Student: How does a small helical protein grip a surface where greasy side chains lie among charged ones, and burying the first risks stripping water from the second? That is the problem on this aromatic-ring-hydroxylating dioxygenase from Actinomycetes.

The target is: MPASTSSISSARQIENLIARYSHLVDEGDFAEFGALFENAEFVSGEVSLRGGKAIEDLISSMLVVHDDGTLRTRHITTNILIEVNEDDDSAEARSYYNILQAVPGLLPLQMVAGGRYRDRFERREGTWSFARREVTIDFTGDTRYHLKTPQDA

The starting minibinder is: SARERLHAKIREVLVAGKKAHKRVMKLAKKSAGGAYRKELEAADNVRRPHVTRLYYFLWYLTNIAKPTPGNREMIRLRKKFLGKVARDDQ

Predicted starting complex, target first:
Amino acid sequence: MPASTSSISSARQIENLIARYSHLVDEGDFAEFGALFENAEFVSGEVSLRGGKAIEDLISSMLVVHDDGTLRTRHITTNILIEVNEDDDSAEARSYYNILQAVPGLLPLQMVAGGRYRDRFERREGTWSFARREVTIDFTGDTRYHLKTPQDA
Amino acid sequence: SARERLHAKIREVLVAGKKAHKRVMKLAKKSAGGAYRKELEAADNVRRPHVTRLYYFLWYLTNIAKPTPGNREMIRLRKKFLGKVARDDQ
Repeated sequence: MPASTSSISSARQIENLIARYSHLVDEGDFAEFGALFENAEFVSGEVSLRGGKAIEDLISSMLVVHDDGTLRTRHITTNILIEVNEDDDSAEARSYYNILQAVPGLLPLQMVAGGRYRDRFERREGTWSFARREVTIDFTGDTRYHLKTPQDA
Repeated sequence: SARERLHAKIREVLVAGKKAHKRVMKLAKKSAGGAYRKELEAADNVRRPHVTRLYYFLWYLTNIAKPTPGNREMIRLRKKFLGKVARDDQ
């Protein structure tokens, strides 16, 4: 039997997808992060990419991985509004995010970026997945230890 | 200056990306029916990092950097090329 026969609600499954995004990126698991968007569109600013490999390549090129193998960040998602349309096998969400970071001796704990997610989800064969995530950046702090310098990429 | 170095790097990657894309498209035409499959894959592997970097530069210029006339021109040039790559691949 498929794992999708679980008794947890559609909204909880969607919350878990939102949480997995943050766990995977903070842990530096870019392969699994890309897989989260296997059939999804990722939108930020003028960038629109589709598919897990393209998204994995992008975040690998832009994000700093520190010597402990992680980003030394916490992507925190709050104010999550979820709207499920069970009849259409679709859902939407809106949320806030804050990226906290601390790097011992170099960067005191601070918010290095924050903003909003606008998400779409779809259910296929009983399994929910991302269809689209749009990232809006409203605030930036000191991003030197989170974003690679573009000219060095 | 840091801005001048960024613009120079963007132009360098754009030139390399255009060259790599032309080779992919040339091999794709030759590979109708499956011929040259390994050569096409190798050419795509050369193109891929340039396209990825251009996506990061576009993201950076539109979300992080200040909106200067020079930055706006860099956005236009790369958005035009990246759009062409997406269209040519589909």

Tutor: Structures and outcomes here are all computed by comparing modelled interfaces, not measured. The binder's second helix lies across the target's strands, a helix and its C-terminal tail. Each variant is judged against the baseline, the best design so far, and only improvements carry forward.

Student: Does the binder mutation W59→I enhance binding?

Tutor: No, it greatly reduces predicted binding. In helix 2, the tryptophan hydrogen-bonds to target S44 and packs against S44, V47, M62, I137 and L147. Isoleucine keeps S44 and V47 and meets target L58, but loses the rest, hydrogen bond included. It is probably too small to span this patch.

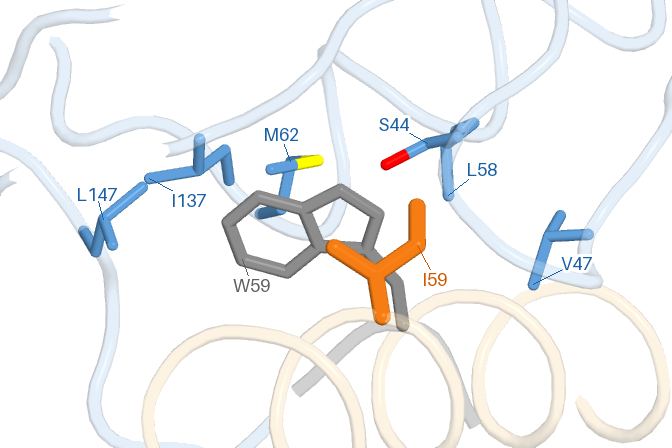
W59→I near target S44, V47, M62, I137 and L147, with the old side chain gray, the new one orange and target residues blue. Throughout, dashed lines are the polar contacts of just the one model drawn; a bond that most other predictions lack is treated as absent in the text.

Student: Should R53→M be avoided?

Tutor: Yes, predicted binding drops. Both side chains rest on target A153 from helix 2, while binder T62 loses target E46. The local contacts don't explain the drop, though a polar group may suit the end of the target's chain.

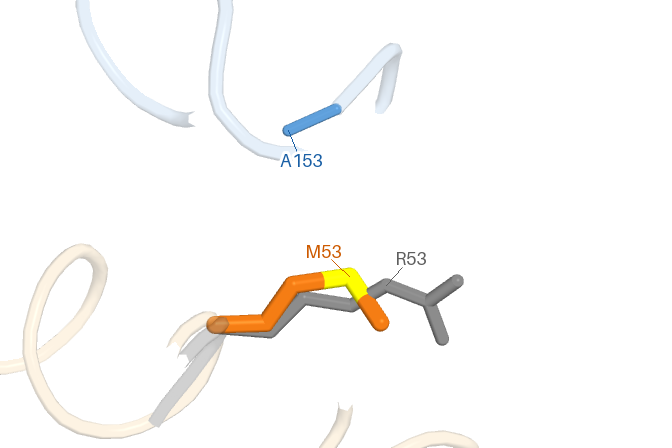
R53→M beside target A153.

Student: What's the verdict on Y60→F?

Tutor: Neutral, with predicted binding about unchanged. Either ring packs from helix 2 onto target P150, so the hydroxyl seems dispensable.

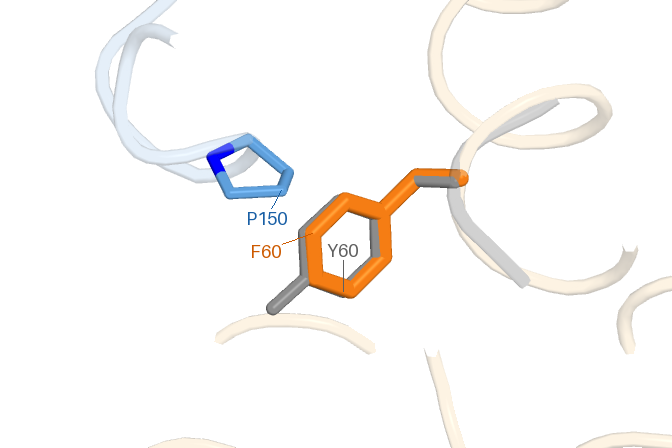
Y60→F beside target P150.

Student: Predict the direction in which T52→I shifts affinity.

Tutor: Downward; affinity is expected to drop. Both residues sit in helix 2 against target D57. A larger, wholly greasy side chain may crowd that carboxylate.

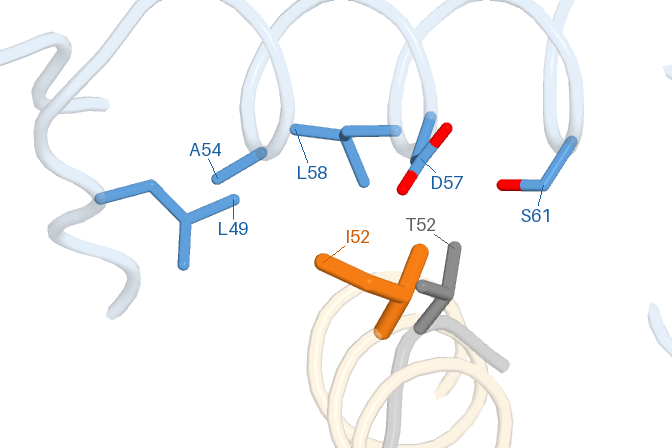
T52→I near target D57, L58 and S61.

Student: Does K9→E enhance binding?

Tutor: No, modelled binding weakens. The helix 1 lysine lies against target Q151, whereas glutamate only grazes P150. Binder Y56 and Y60 also lose P150, and Y56 loses A153. A negative charge plausibly disagrees with a tail that carries D152.

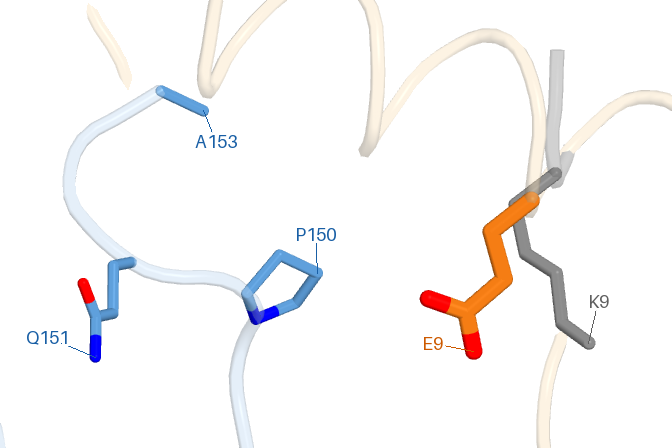
K9→E near target P150, Q151 and A153.

Student: Should I64→L be avoided?

Tutor: No, it boosts predicted binding and becomes the baseline. Late in helix 2, isoleucine packs on target L147, while leucine just brushes I137, T140 and L147. Binder T62 now reaches target G45, and binder N63 hydrogen-bonds to target S44. Moving the side-chain branch may let those neighbours settle better.

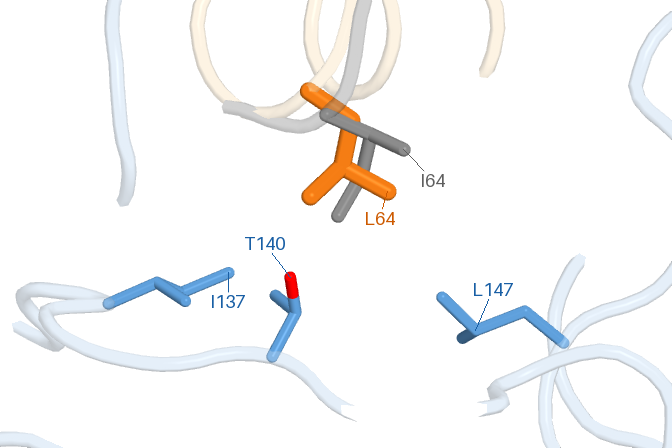
I64→L near target I137, T140 and L147.

Student: What's the verdict on Y55→I, Y56→W and L58→H together?

Tutor: Unfavourable, with much weaker predicted binding. All lie in helix 2. Position 55 trades target L49 for target L58, keeping V47. Position 56 keeps target M62 and P150 but loses A153 and its hydrogen bond to the K148 backbone. Binder H58 adds a hydrogen bond to target E46. The lost tyrosine contacts may outweigh that, but no single mutation can be blamed.

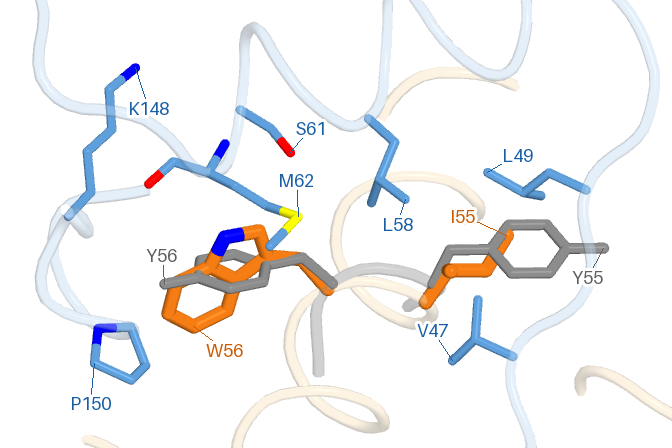
Y56→W and Y55→I near target V47, L49, M62, K148 and P150.

Student: Which way does R5→T shift affinity?

Tutor: Neither way; predicted affinity holds. This helix 1 arginine has no steady contact in the current baseline, and threonine merely skims target Q151.

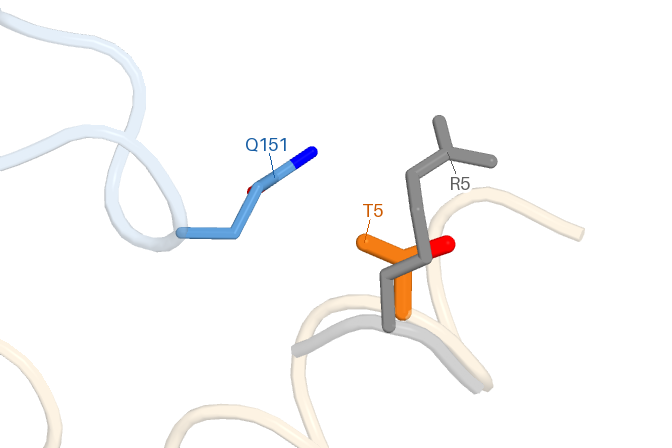
R5→T near target Q151.

Student: Does T52→G enhance binding?

Tutor: Yes, in the prediction, and it becomes the baseline. Threonine presses on target D57, while glycine lightly touches D57, L58 and S61. Binder A2 gains a backbone hydrogen bond to target Q151, and binder R48 meets target K53 despite their like charges. Some contacts go, including binder N63's bond to target S44. Glycine usually destabilises helices, but here it may make room for the target's helix.

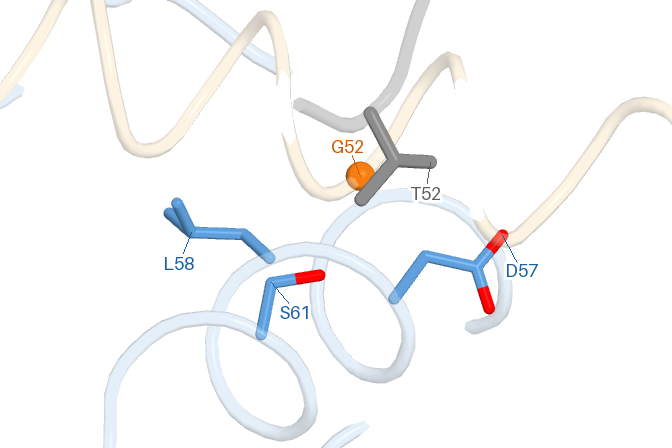
T52→G near target D57, L58 and S61.

Student: Should the combination of K9→R, P67→D and R76→K be avoided?

Tutor: No, predicted binding improves, and all three join the baseline. Binder K9 by now only grazes target Q151 and A153; arginine packs on Q151 and hydrogen-bonds to the A153 backbone. Loop position 67 and helix 3 position 76 make no steady contact before or after. Arginine's reach is a plausible cause, but this variant doesn't isolate it.

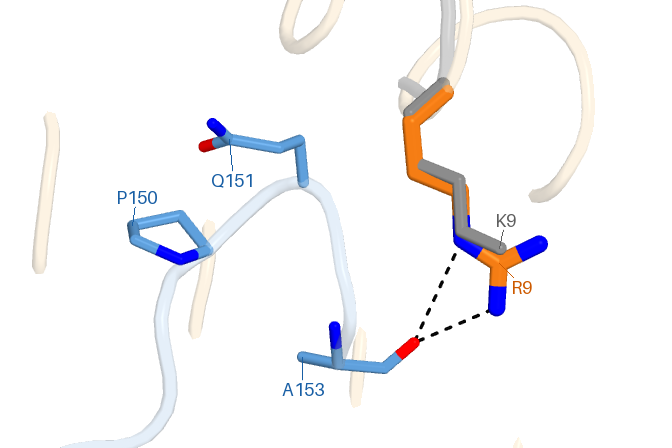
K9→R near target P150, Q151 and A153.

Student: What's the verdict on K66→E?

Tutor: Neutral in the model. Neither residue at this loop position holds a target contact, which probably explains why reversing the charge matters little.

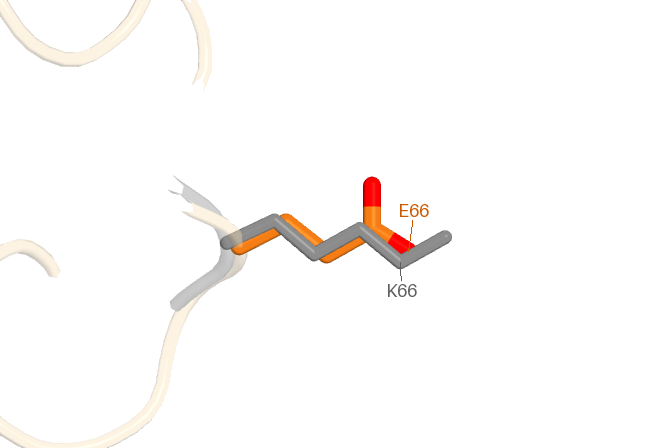
K66→E, with no target residue close enough to draw.

Student: Predict how A2→Q shifts affinity.

Tutor: Expected affinity stays about level. At the start of helix 1, both residues scarcely touch target Q151, so the longer side chain adds no evident grip.

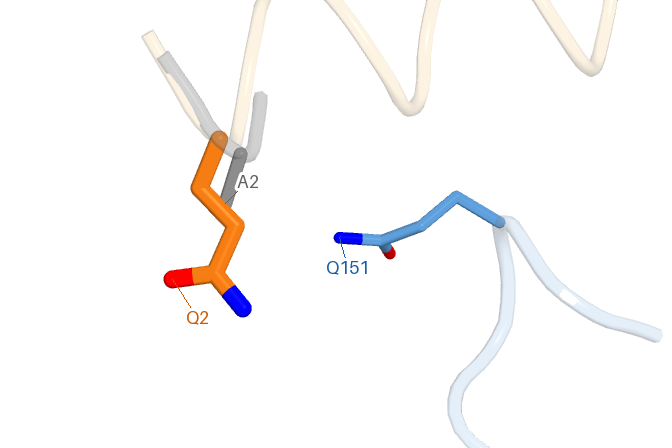
A2→Q near target Q151.

Student: Do R53→L, F57→Y and Y60→I together enhance binding?

Tutor: No, predicted binding falls sharply, and the binder has no reliable placement. In the baseline, binder R53 hydrogen-bonds through its backbone to target S61 and also bonds to the A153 backbone, while binder F57 and Y60 rest on target P150. Disturbing this much of helix 2 may release the tail, but the individual effects are unknown.

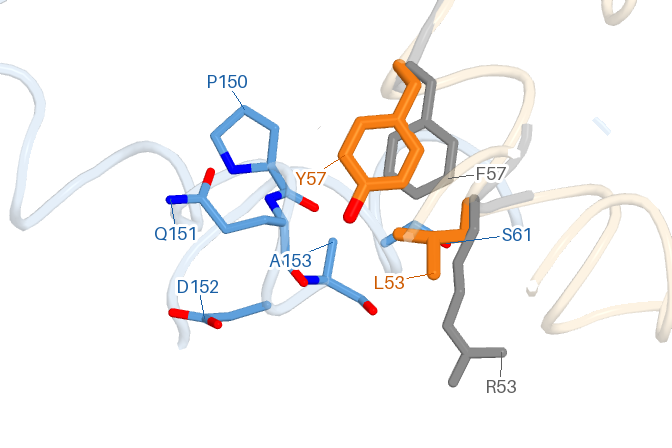
R53→L and F57→Y, laid onto the earlier design's pose, near target S61, P150 and A153.

Student: Should R9→Q be avoided?

Tutor: Yes, computed binding drops. Glutamine still packs on target Q151, but bonds to that residue's backbone instead of A153's. Binder L58 also loses target E46. Arginine's length and positive charge seem better suited to the tail.

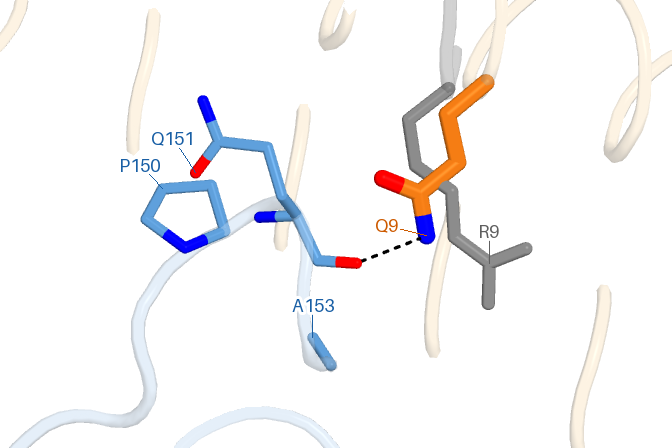
R9→Q near target P150, Q151 and A153.

Student: What's the verdict on R53→Q with P69→E and A86→K?

Tutor: Favourable: predicted binding improves, and this becomes the baseline. Binder Q53 preserves arginine's bonds to target S61 and A153. In helix 3, position 69 stays out of contact, while K86 bonds to the target S48 backbone, which alanine's side chain cannot do. Binder R78 replaces K79 in the salt bridge to target E46, and binder Y55 regains target V47, though binder T62 and N63 lose contacts. The credit belongs to the set.

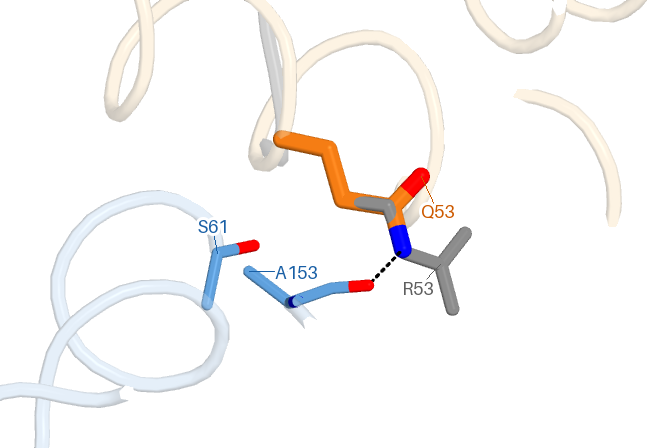
R53→Q near target S61 and A153.

Student: In which direction does G52→L move affinity?

Tutor: Steeply downward, by prediction. Leucine presses on target D57, where glycine leaves room. Binder R48 loses target K53 and its salt bridge to E56, although binder K79 regains target E46. As with isoleucine, bulk probably holds the helices apart.

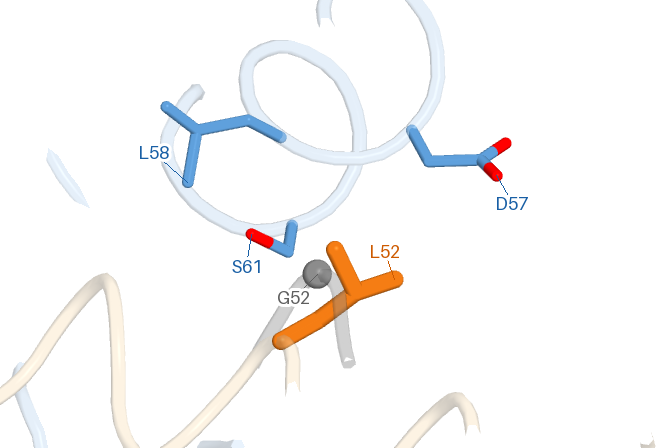
G52→L near target D57, L58 and S61.

Student: Does R5→F enhance binding?

Tutor: No, modelled binding is far weaker. In this baseline the arginine packs on target Q151, which phenylalanine hardly reaches. Binder Y55 loses target V47, and the salt bridge to target E46 passes from binder R78 to K79. A large greasy ring may suit this polar edge poorly, but the contacts don't fully explain so big a loss.

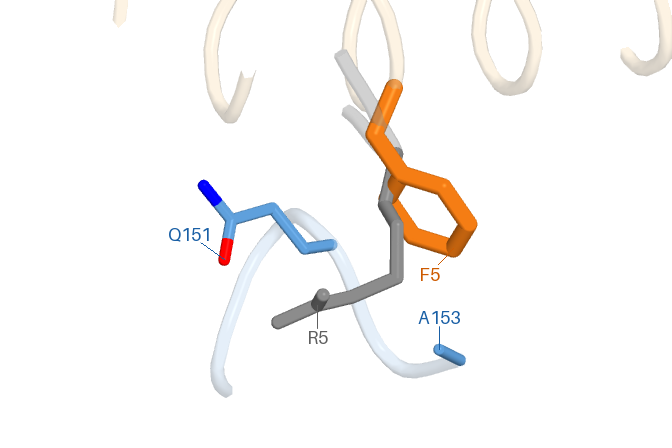
R5→F near target Q151 and A153.

Student: Should F57→E, L58→A and K86→A together be avoided?

Tutor: Yes, predicted binding drops heavily, with no dependable bound arrangement. The mutations remove binder F57's ring from target P150, shorten binder L58 where it covers target E46 and V47, and delete the lysine that bonds to target S48. Weakening several parts of the interface at once may be too much, though their shares can't be separated.

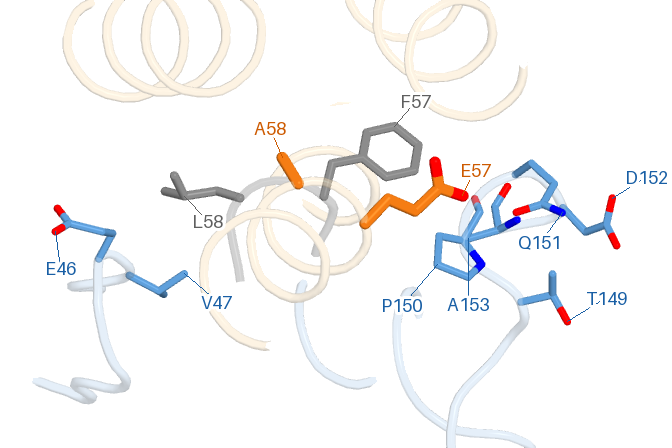
L58→A and F57→E, laid onto the earlier design's pose, near target E46, V47 and P150.

Student: Which design is best overall?

Tutor: The one carrying I64→L, T52→G, K9→R, P67→D, R76→K, R53→Q, P69→E and A86→K. It is predicted to bind far better than the start, with a confidently modelled interface.

Its sequence is: SARERLHARIREVLVAGKKAHKRVMKLAKKSAGGAYRKELEAADNVRRPHVGQLYYFLWYLTNLAKDTEGNREMIKLRKKFLGKVKRDDQ

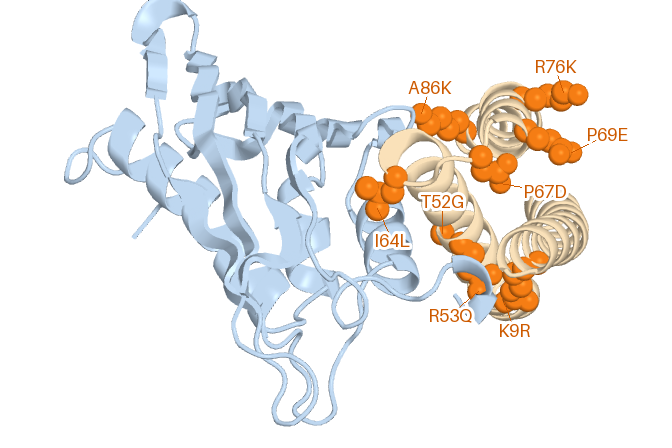
The whole final complex, with the target pale blue, the binder pale orange and side chains that differ from the start as orange spheres.

Student: So what does this target want from a binder?

Tutor: The predictions favor an aromatic core on helix 2. Binder W59 spans the target's hydrophobic patch and bonds to S44. Binder Y55 and L58 cover target V47, and binder Y56, F57 and Y60 surround target P150. Phenylalanine also serves at 60, while the other residues in these two groups are changed only in combinations. Nearby, glycine is favored at binder position 52 and leucine at 64.

Around that core, the predictions favor long polar side chains: binder R9 and Q53 hold the target's tail, R48 pairs with target E56 and D57, R78 pairs with target E46, and K86 reaches the target S48 backbone. Binder positions 2 and 66 tolerate the changes tried. The mutations to avoid are those that shrink W59, add bulk at 52, put glutamate or glutamine at 9, or place methionine at 53 or phenylalanine at 5.